Researcher: The target is a helix-turn-helix transcriptional regulator from Microbispora bryophytorum, possibly just one domain of it.

Target: MPTRTTMPDGIDDALIFICVNYADSRLCLDMAAQVAGVSRFHFSRMFKARTGARFVEYLTRIRLAEASNRLLNTEDSVSSICYAVGYRDLSNFHRMFRRHYGTTPSAHRRHPAARGALIGDACTSTMADPIVRDRYAGSVPLNTRL

Starting minibinder: MSEARKRIERLIELAGRDPEGFLREFKEVLSDPKAFRDVSRELRENGDEYEELISESGAAEYVRSSLEKWLEMVRAA

Modelled complex:
Amino acid sequence: MPTRTTMPDGIDDALIFICVNYADSRLCLDMAAQVAGVSRFHFSRMFKARTGARFVEYLTRIRLAEASNRLLNTEDSVSSICYAVGYRDLSNFHRMFRRHYGTTPSAHRRHPAARGALIGDACTSTMADPIVRDRYAGSVPLNTRL
Amino acid sequence: MSEARKRIERLIELAGRDPEGFLREFKEVLSDPKAFRDVSRELRENGDEYEELISESGAAEYVRSSLEKWLEMVRAA
Repeated sequence: MPTRTTMPDGIDDALIFICVNYADSRLCLDMAAQVAGVSRFHFSRMFKARTGARFVEYLTRIRLAEASNRLLNTEDSVSSICYAVGYRDLSNFHRMFRRHYGTTPSAHRRHPAARGALIGDACTSTMADPIVRDRYAGSVPLNTRL
Repeated sequence: MSEARKRIERLIELAGRDPEGFLREFKEVLSDPKAFRDVSRELRENGDEYEELISESGAAEYVRSSLEKWLEMVRAA
């Protein structure tokens, strides 16, 4: 009998919601709390306990992991990728990317830094866009860059 | 009957008949916190019925798989 699932709560639905909507620049703590069906205050505590991270930190890791994936698997411009993963400010994207990966997005595309995926691996399963999933399922392997 | 049930049934109908319309409306439902919560609850509570309806929709696999994945995720939670 699993002890962690004896009481239904909305945190799992909120985690799914975040995973599906990470690229929407409007995504915020209040929206996730509404999905969970609890107050913002209660949600923040539940979220930190469940994930080990605050909401903004968690979302940042997902977005940057996906940005890295797109840099390595597509020819899309750095600015296009920035907006596609949910950032609204290119300068902020560059700063956060460099902080996380140790290099600029352009340099990362040429010579990937070995930082590995973080929380983004927990969201590899997504329902947000079947067309996007189909494109990546059959396209470029991540580790074949020269 | 319920708003959530109506949304799900429309999505399943669109999946079999109008893939572009499905993708547009699916994205709207997924991004709305209230709709997402209500649909997730409905899928969880009546999962076997919806699994059957989705399988019978006539939708292409990539469209059907989106609905199937949502159902799977909410039932596993």

Modeller: Every structure here is predicted, and every outcome is computed from its interface rather than measured.

Researcher: What does K69→L do? This lysine in the binder's fourth helix only grazes the target's M127.

Modeller: It scores below the starting design, which remains the current lead. The binder shifts, and leucine rests against the target's R135, Y136 and L142. Those new contacts apparently don't make up for the altered fit.

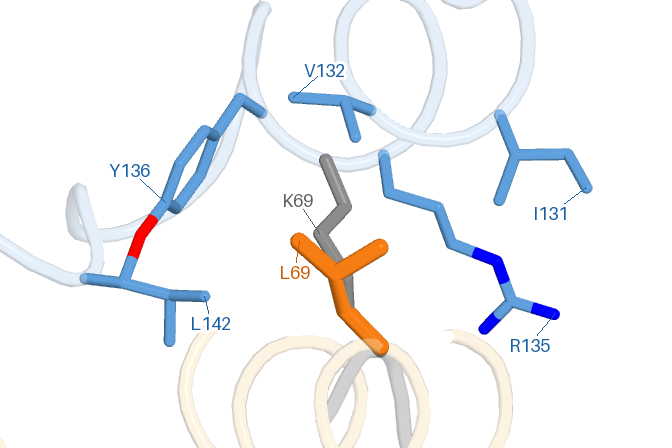
K69→L near the target's R135, Y136 and L142, with the old side chain gray, the new one orange and target residues blue. The close-ups each come from a single predicted structure, whose polar contacts are dashed; the text goes by what most predictions agree on, which may be fewer bonds.

Researcher: And P33→V + K34→Q, in the third helix? The proline sits against the target's F17, M31 and Q34, while the lysine brushes that same glutamine.

Modeller: The pair scores far below the current lead, and the binder can't be placed reliably. Proline's compact ring may suit that largely nonpolar patch, but either change could be responsible.

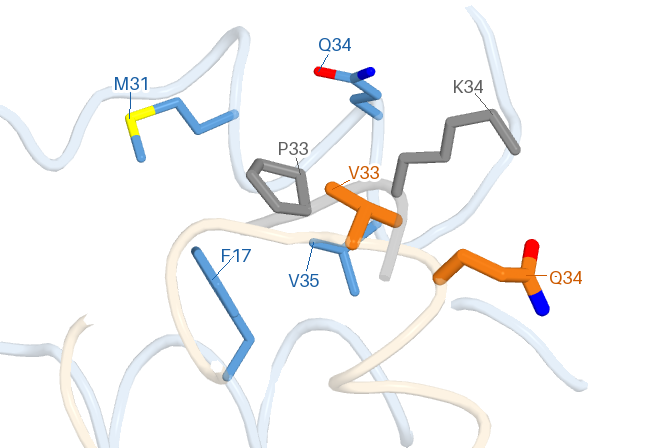
P33→V + K34→Q with the target's F17, M31, Q34 and V35.

Researcher: Take F26→L + W70→M, in the second and fourth helices. Neither aromatic residue consistently touches the target.

Modeller: Together they are predicted to destabilize the complex. Neither replacement makes a lasting contact, and the binder moves, separating its A77 from the target's D12. Shrinking both side chains might disturb the binder's own packing.

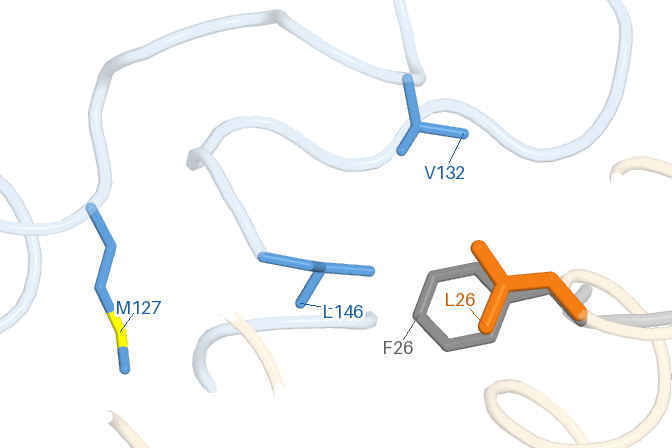
F26→L with the target's M127, V132 and L146.

Researcher: What about W70→F alone, from that same tryptophan with no regular partner?

Modeller: It scores level with the current lead and isn't kept. Phenylalanine skims the target's I16, and in the shifted pose the binder's R37 hydrogen-bonds to the backbone of the target's V35. The smaller ring seems tolerated here.

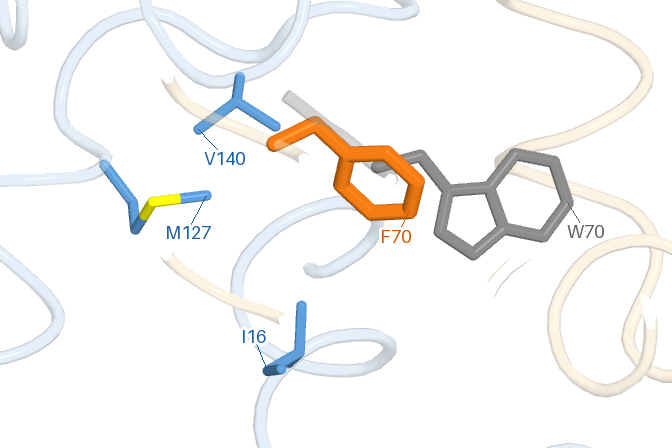
W70→F with the target's I16, M127 and V140.

Researcher: How does E52→R fare? The glutamate is in the third helix, without a persistent target contact.

Modeller: That scores above the starting design and becomes the current lead. Arginine doesn't engage the target either, so contacts don't explain the gain. Reversing the charge could affect the binder's helices or its longer-range electrostatics.

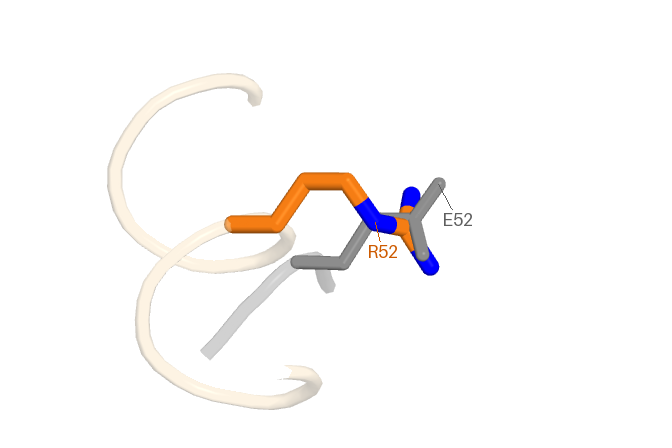
E52→R, with no target residue close enough to show.

Researcher: Consider F36→I + S40→A, also in the third helix. The phenylalanine lies against the target's I16, F17 and V35, and the serine just reaches its D13.

Modeller: This step falls far below the current lead, with no dependable binding arrangement. A shorter, branched isoleucine may fail to cover the hydrophobic surface that the ring spans, though the serine change could contribute.

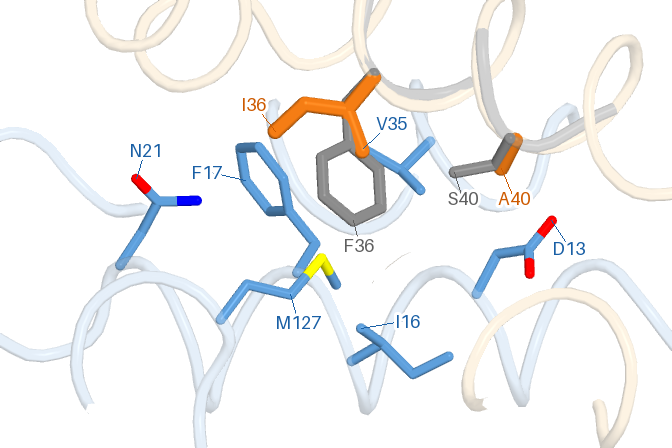
F36→I + S40→A on the earlier pose, with the target's D13, I16, F17 and V35.

Researcher: What happens with L23→A, at a second-helix leucine that makes no sustained target contact?

Modeller: The two designs score about the same, so leucine stays. The pose moves, but alanine finds no partner either, suggesting the interface asks little of this side chain.

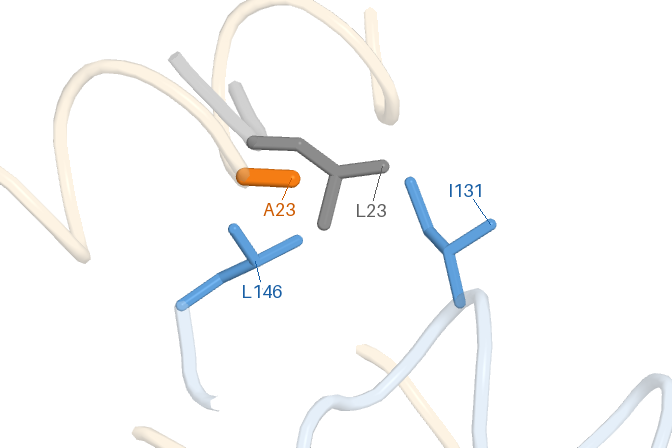
L23→A with the target's I131 and L146.

Researcher: And K69→V? In the current lead, the lysine leans on the target's M127.

Modeller: Valine is predicted to destabilize the complex. The binder repositions, leaving this residue without a consistent contact. Reach alone is an unlikely explanation, since leucine touched the target and also scored lower.

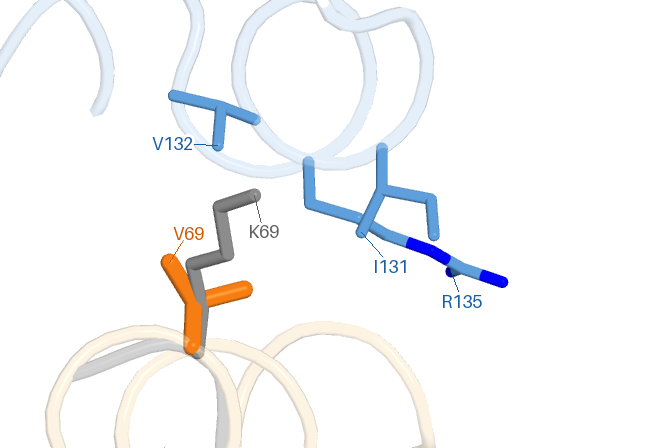
K69→V with the target's I131, V132 and R135.

Researcher: How about M73→L + A77→I, at the binder's C-terminal end? Methionine touches the target's I16 and M127, and alanine its D12.

Modeller: The result is far below the current lead. Leucine keeps only I16, while isoleucine meets D12 and I16. As the pose shifts, the binder's P33, F36 and R37 lose the target's F17, V35 and G37, respectively. Branched bulk at this end may pry the third helix out of place, though neither change is isolated.

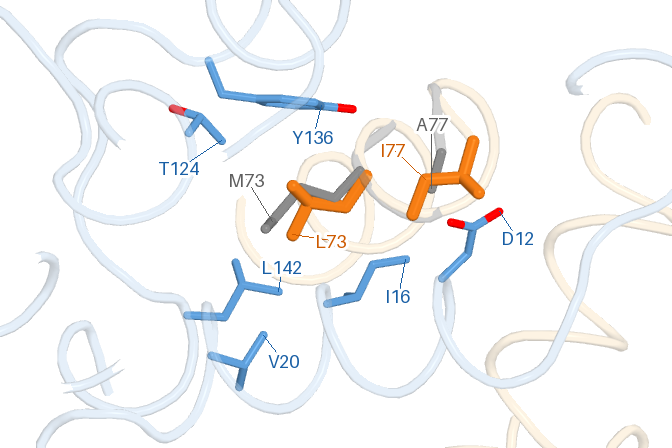
M73→L + A77→I with the target's D12, I16 and V20.

Researcher: Does S65→A matter? This fourth-helix serine has no regular contact with the target.

Modeller: It scores on a par with the current lead and isn't adopted. The pose changes, and alanine likewise has no partner. Its tendency to form helices brings no evident advantage.

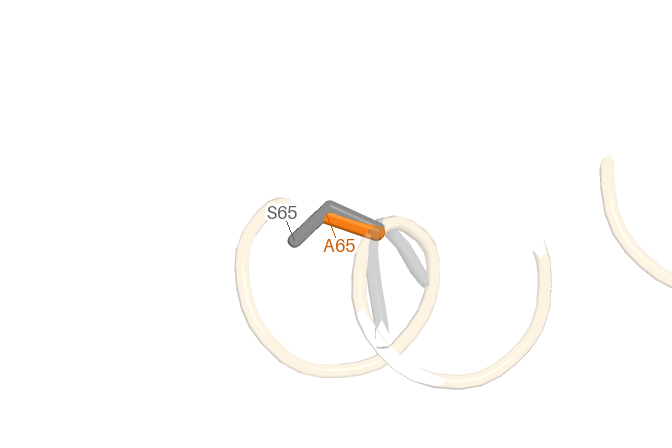
S65→A, with no target residue near enough to draw.

Researcher: What of K69→T, again replacing the lysine that rests on the target's M127?

Modeller: The score is essentially unchanged, and lysine stays. The binder shifts and threonine holds no contact, so touching M127 looks dispensable. Valine is similar in size yet scored lower, hinting that this position prefers polar side chains.

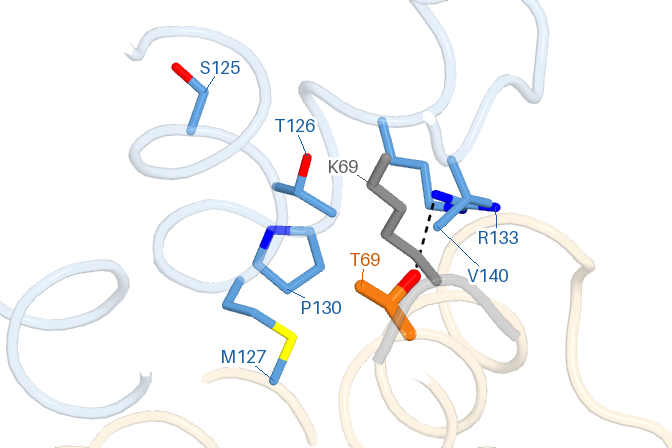
K69→T with the target's T126, M127 and P130.

Researcher: Take K27→H + K34→G. The binder's K27, in the second helix, has no lasting contact, and its K34 brushes the target's Q34.

Modeller: These are predicted to destabilize the complex substantially. Histidine finds no partner, glycine still grazes the target's Q34, and the shifted binder sets its K69 against the target's I131. The contacts explain little. Glycine could loosen the helix beside the binder's P33, but histidine's part is unknown.

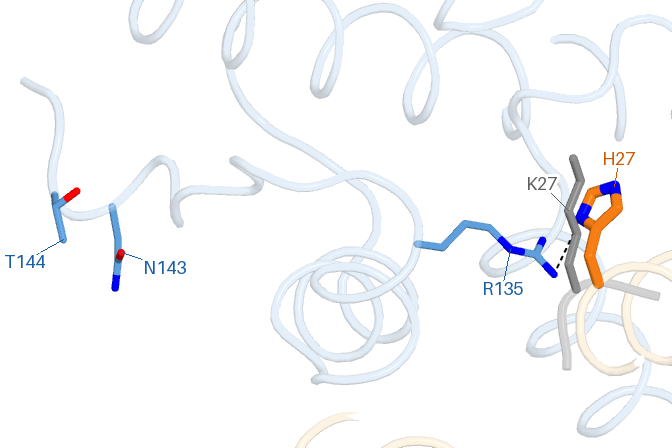
K27→H with the target's R135, N143 and T144.

Researcher: And P33→R + R37→E? Proline covers the target's F17, M31 and Q34. Arginine lies against its V35 and G37 and hydrogen-bonds to the V35 backbone.

Modeller: That combination scores well below the current lead, by a wide margin, and yields no credible pose. It puts a long, charged side chain on a largely nonpolar patch and removes a hydrogen-bond donor. Either could be costly.

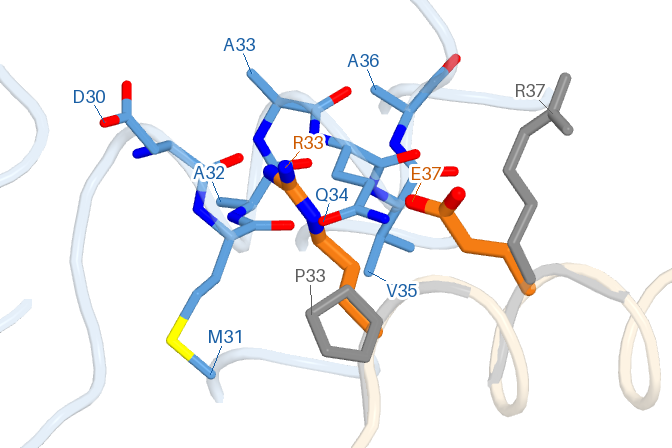
P33→R + R37→E on the earlier pose, with the target's M31, Q34 and V35.

Researcher: What about R37→N by itself, replacing that arginine on the target's V35 and G37?

Modeller: It is predicted to destabilize the complex severely, leaving the binder's placement uncertain. Asparagine can donate hydrogen bonds, but probably lacks the length to lie along V35 and reach its backbone. The lost positive charge may matter too.

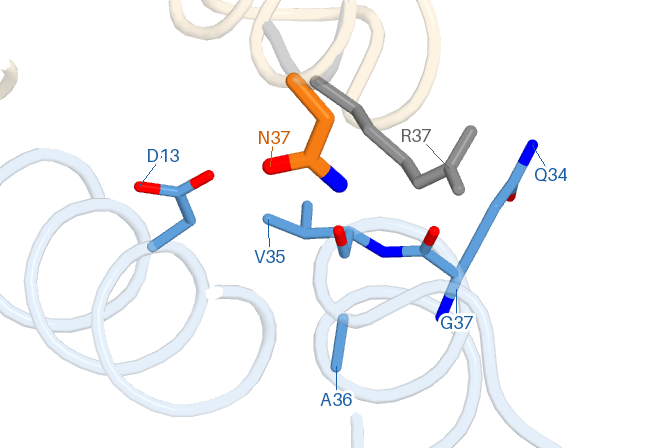
R37→N on the earlier pose, with the target's Q34, V35 and G37.

Researcher: How does S40→V + W70→F do? Serine lightly touches the target's D13, and tryptophan has no consistent partner.

Modeller: This pair is predicted to stabilize the complex and becomes the current lead. Valine still only skims D13. The binder resettles with F70 and F36 on the target's V20, and K69 forms a salt bridge with the target's D129. The binder's R37 and A77 release the target's G37 and D12.

Closer hydrophobic packing around V20 is a plausible reason. W70→F alone was neutral before E52→R, and S40→V never appears alone, so neither can take sole credit.

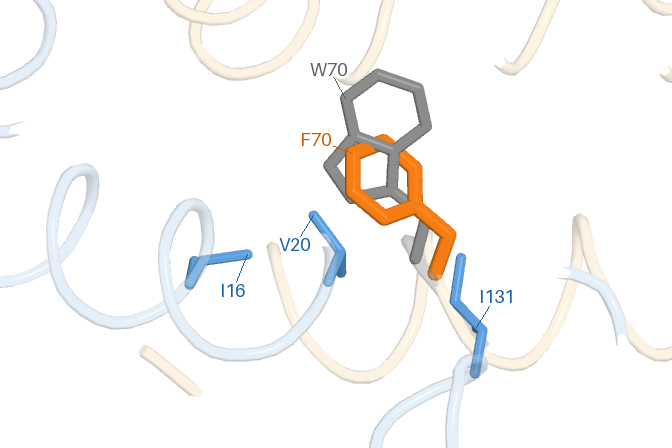
W70→F with the target's I16, V20 and I131.

Researcher: And V63→P, at a fourth-helix valine without a sustained target contact?

Modeller: It scores about even with the current lead, so valine remains. Proline makes no steady contact either. In the shifted pose, the binder's R37 hydrogen-bonds to the target's V35 backbone, while K69 loses its salt bridge. These may offset each other, and proline, often a helix breaker, seems tolerated here.

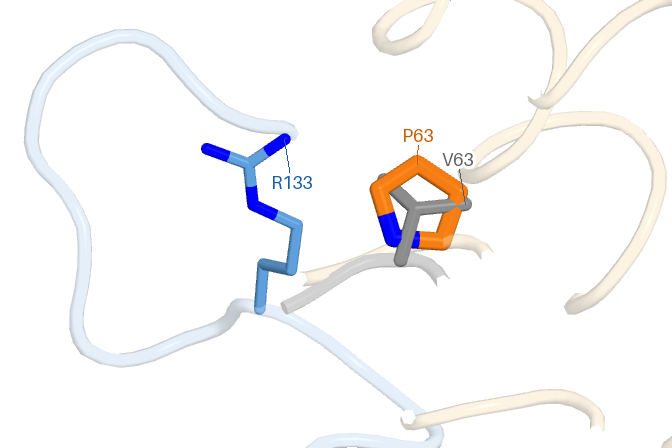
V63→P with the target's R133.

Researcher: What does P33→K do? The proline now nestles among the target's F17, M31, Q34 and V35.

Modeller: Lysine scores far below the current lead, and no convincing pose emerges. All three replacements here give that result, though only this one comes alone. Proline's compact shape and rigid backbone probably matter, since even the design with nonpolar valine lost its pose.

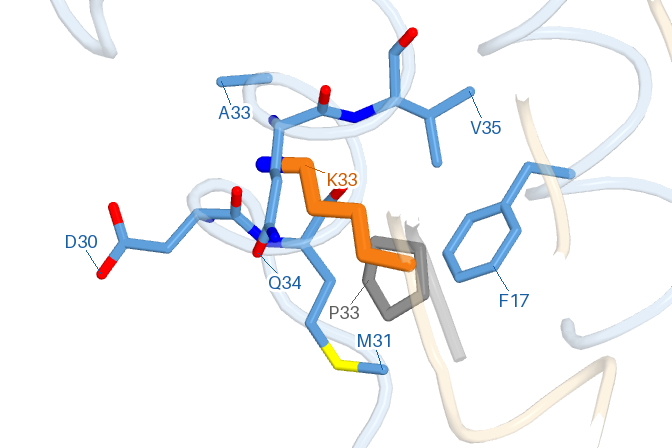
P33→K on the earlier pose, with the target's F17, M31, Q34 and V35.

Researcher: Consider R44→N. This third-helix arginine forms a salt bridge with the target's D13.

Modeller: The change is predicted to destabilize the complex greatly. Short, neutral asparagine keeps no contact, and the binder shifts. Its F36 and F70 leave the target's V20, and K69 parts from the target's D129. The bridge to D13 seems to help position the wider interface.

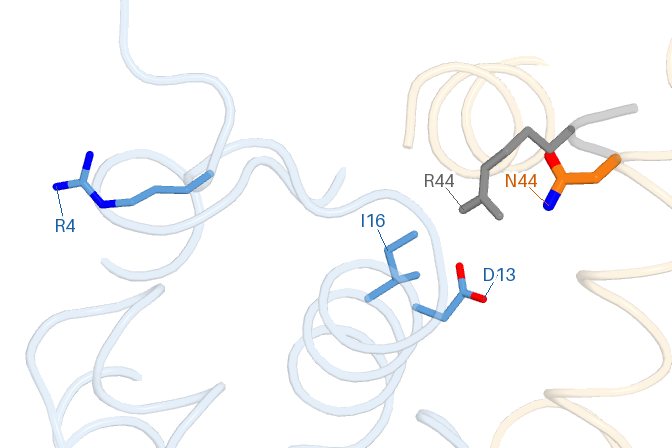
R44→N with the target's R4, D13 and I16.

Researcher: Which design is best overall?

Modeller: The one carrying S40→V + E52→R + W70→F. It scores far above the starting design and has a confidently predicted interface.

Its sequence: MSEARKRIERLIELAGRDPEGFLREFKEVLSDPKAFRDVVRELRENGDEYERLISESGAAEYVRSSLEKFLEMVRAA

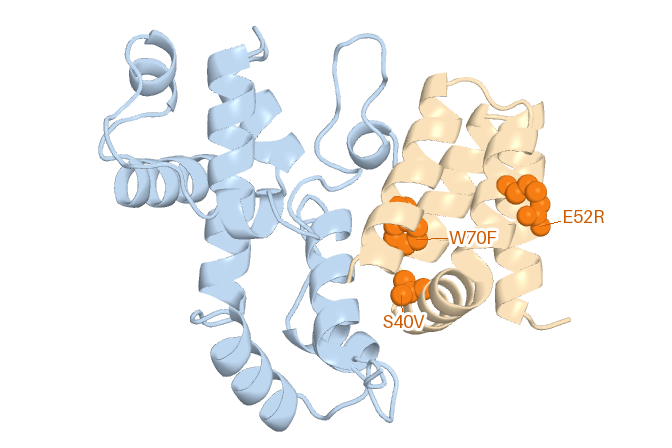
The final complex, with the target pale blue, the binder pale orange and the changed side chains as orange spheres.

Researcher: So what does this target want from a binder?

Modeller: The predictions favor close nonpolar packing over the target's I16, F17, V20, M31 and V35. The binder supplies it with compact P33 and aromatic F36 and F70. Its M73 covers the target's C19 and V20, and its small A77 meets I16. Support for keeping F36, M73 and A77 comes from paired changes, so it is less direct.

Around that patch, they favor long, positive side chains: R37 along the target's V35, and R44 paired with its D13. The binder's L30 adds a backbone hydrogen bond to the target's N21. Position 69 appears to prefer a polar residue, with lysine able to reach the target's D129. R52 helps without any direct contact to explain it.

They disfavor replacing P33, shortening R37 or R44, putting leucine or valine at 69, and introducing branched residues at both 73 and 77.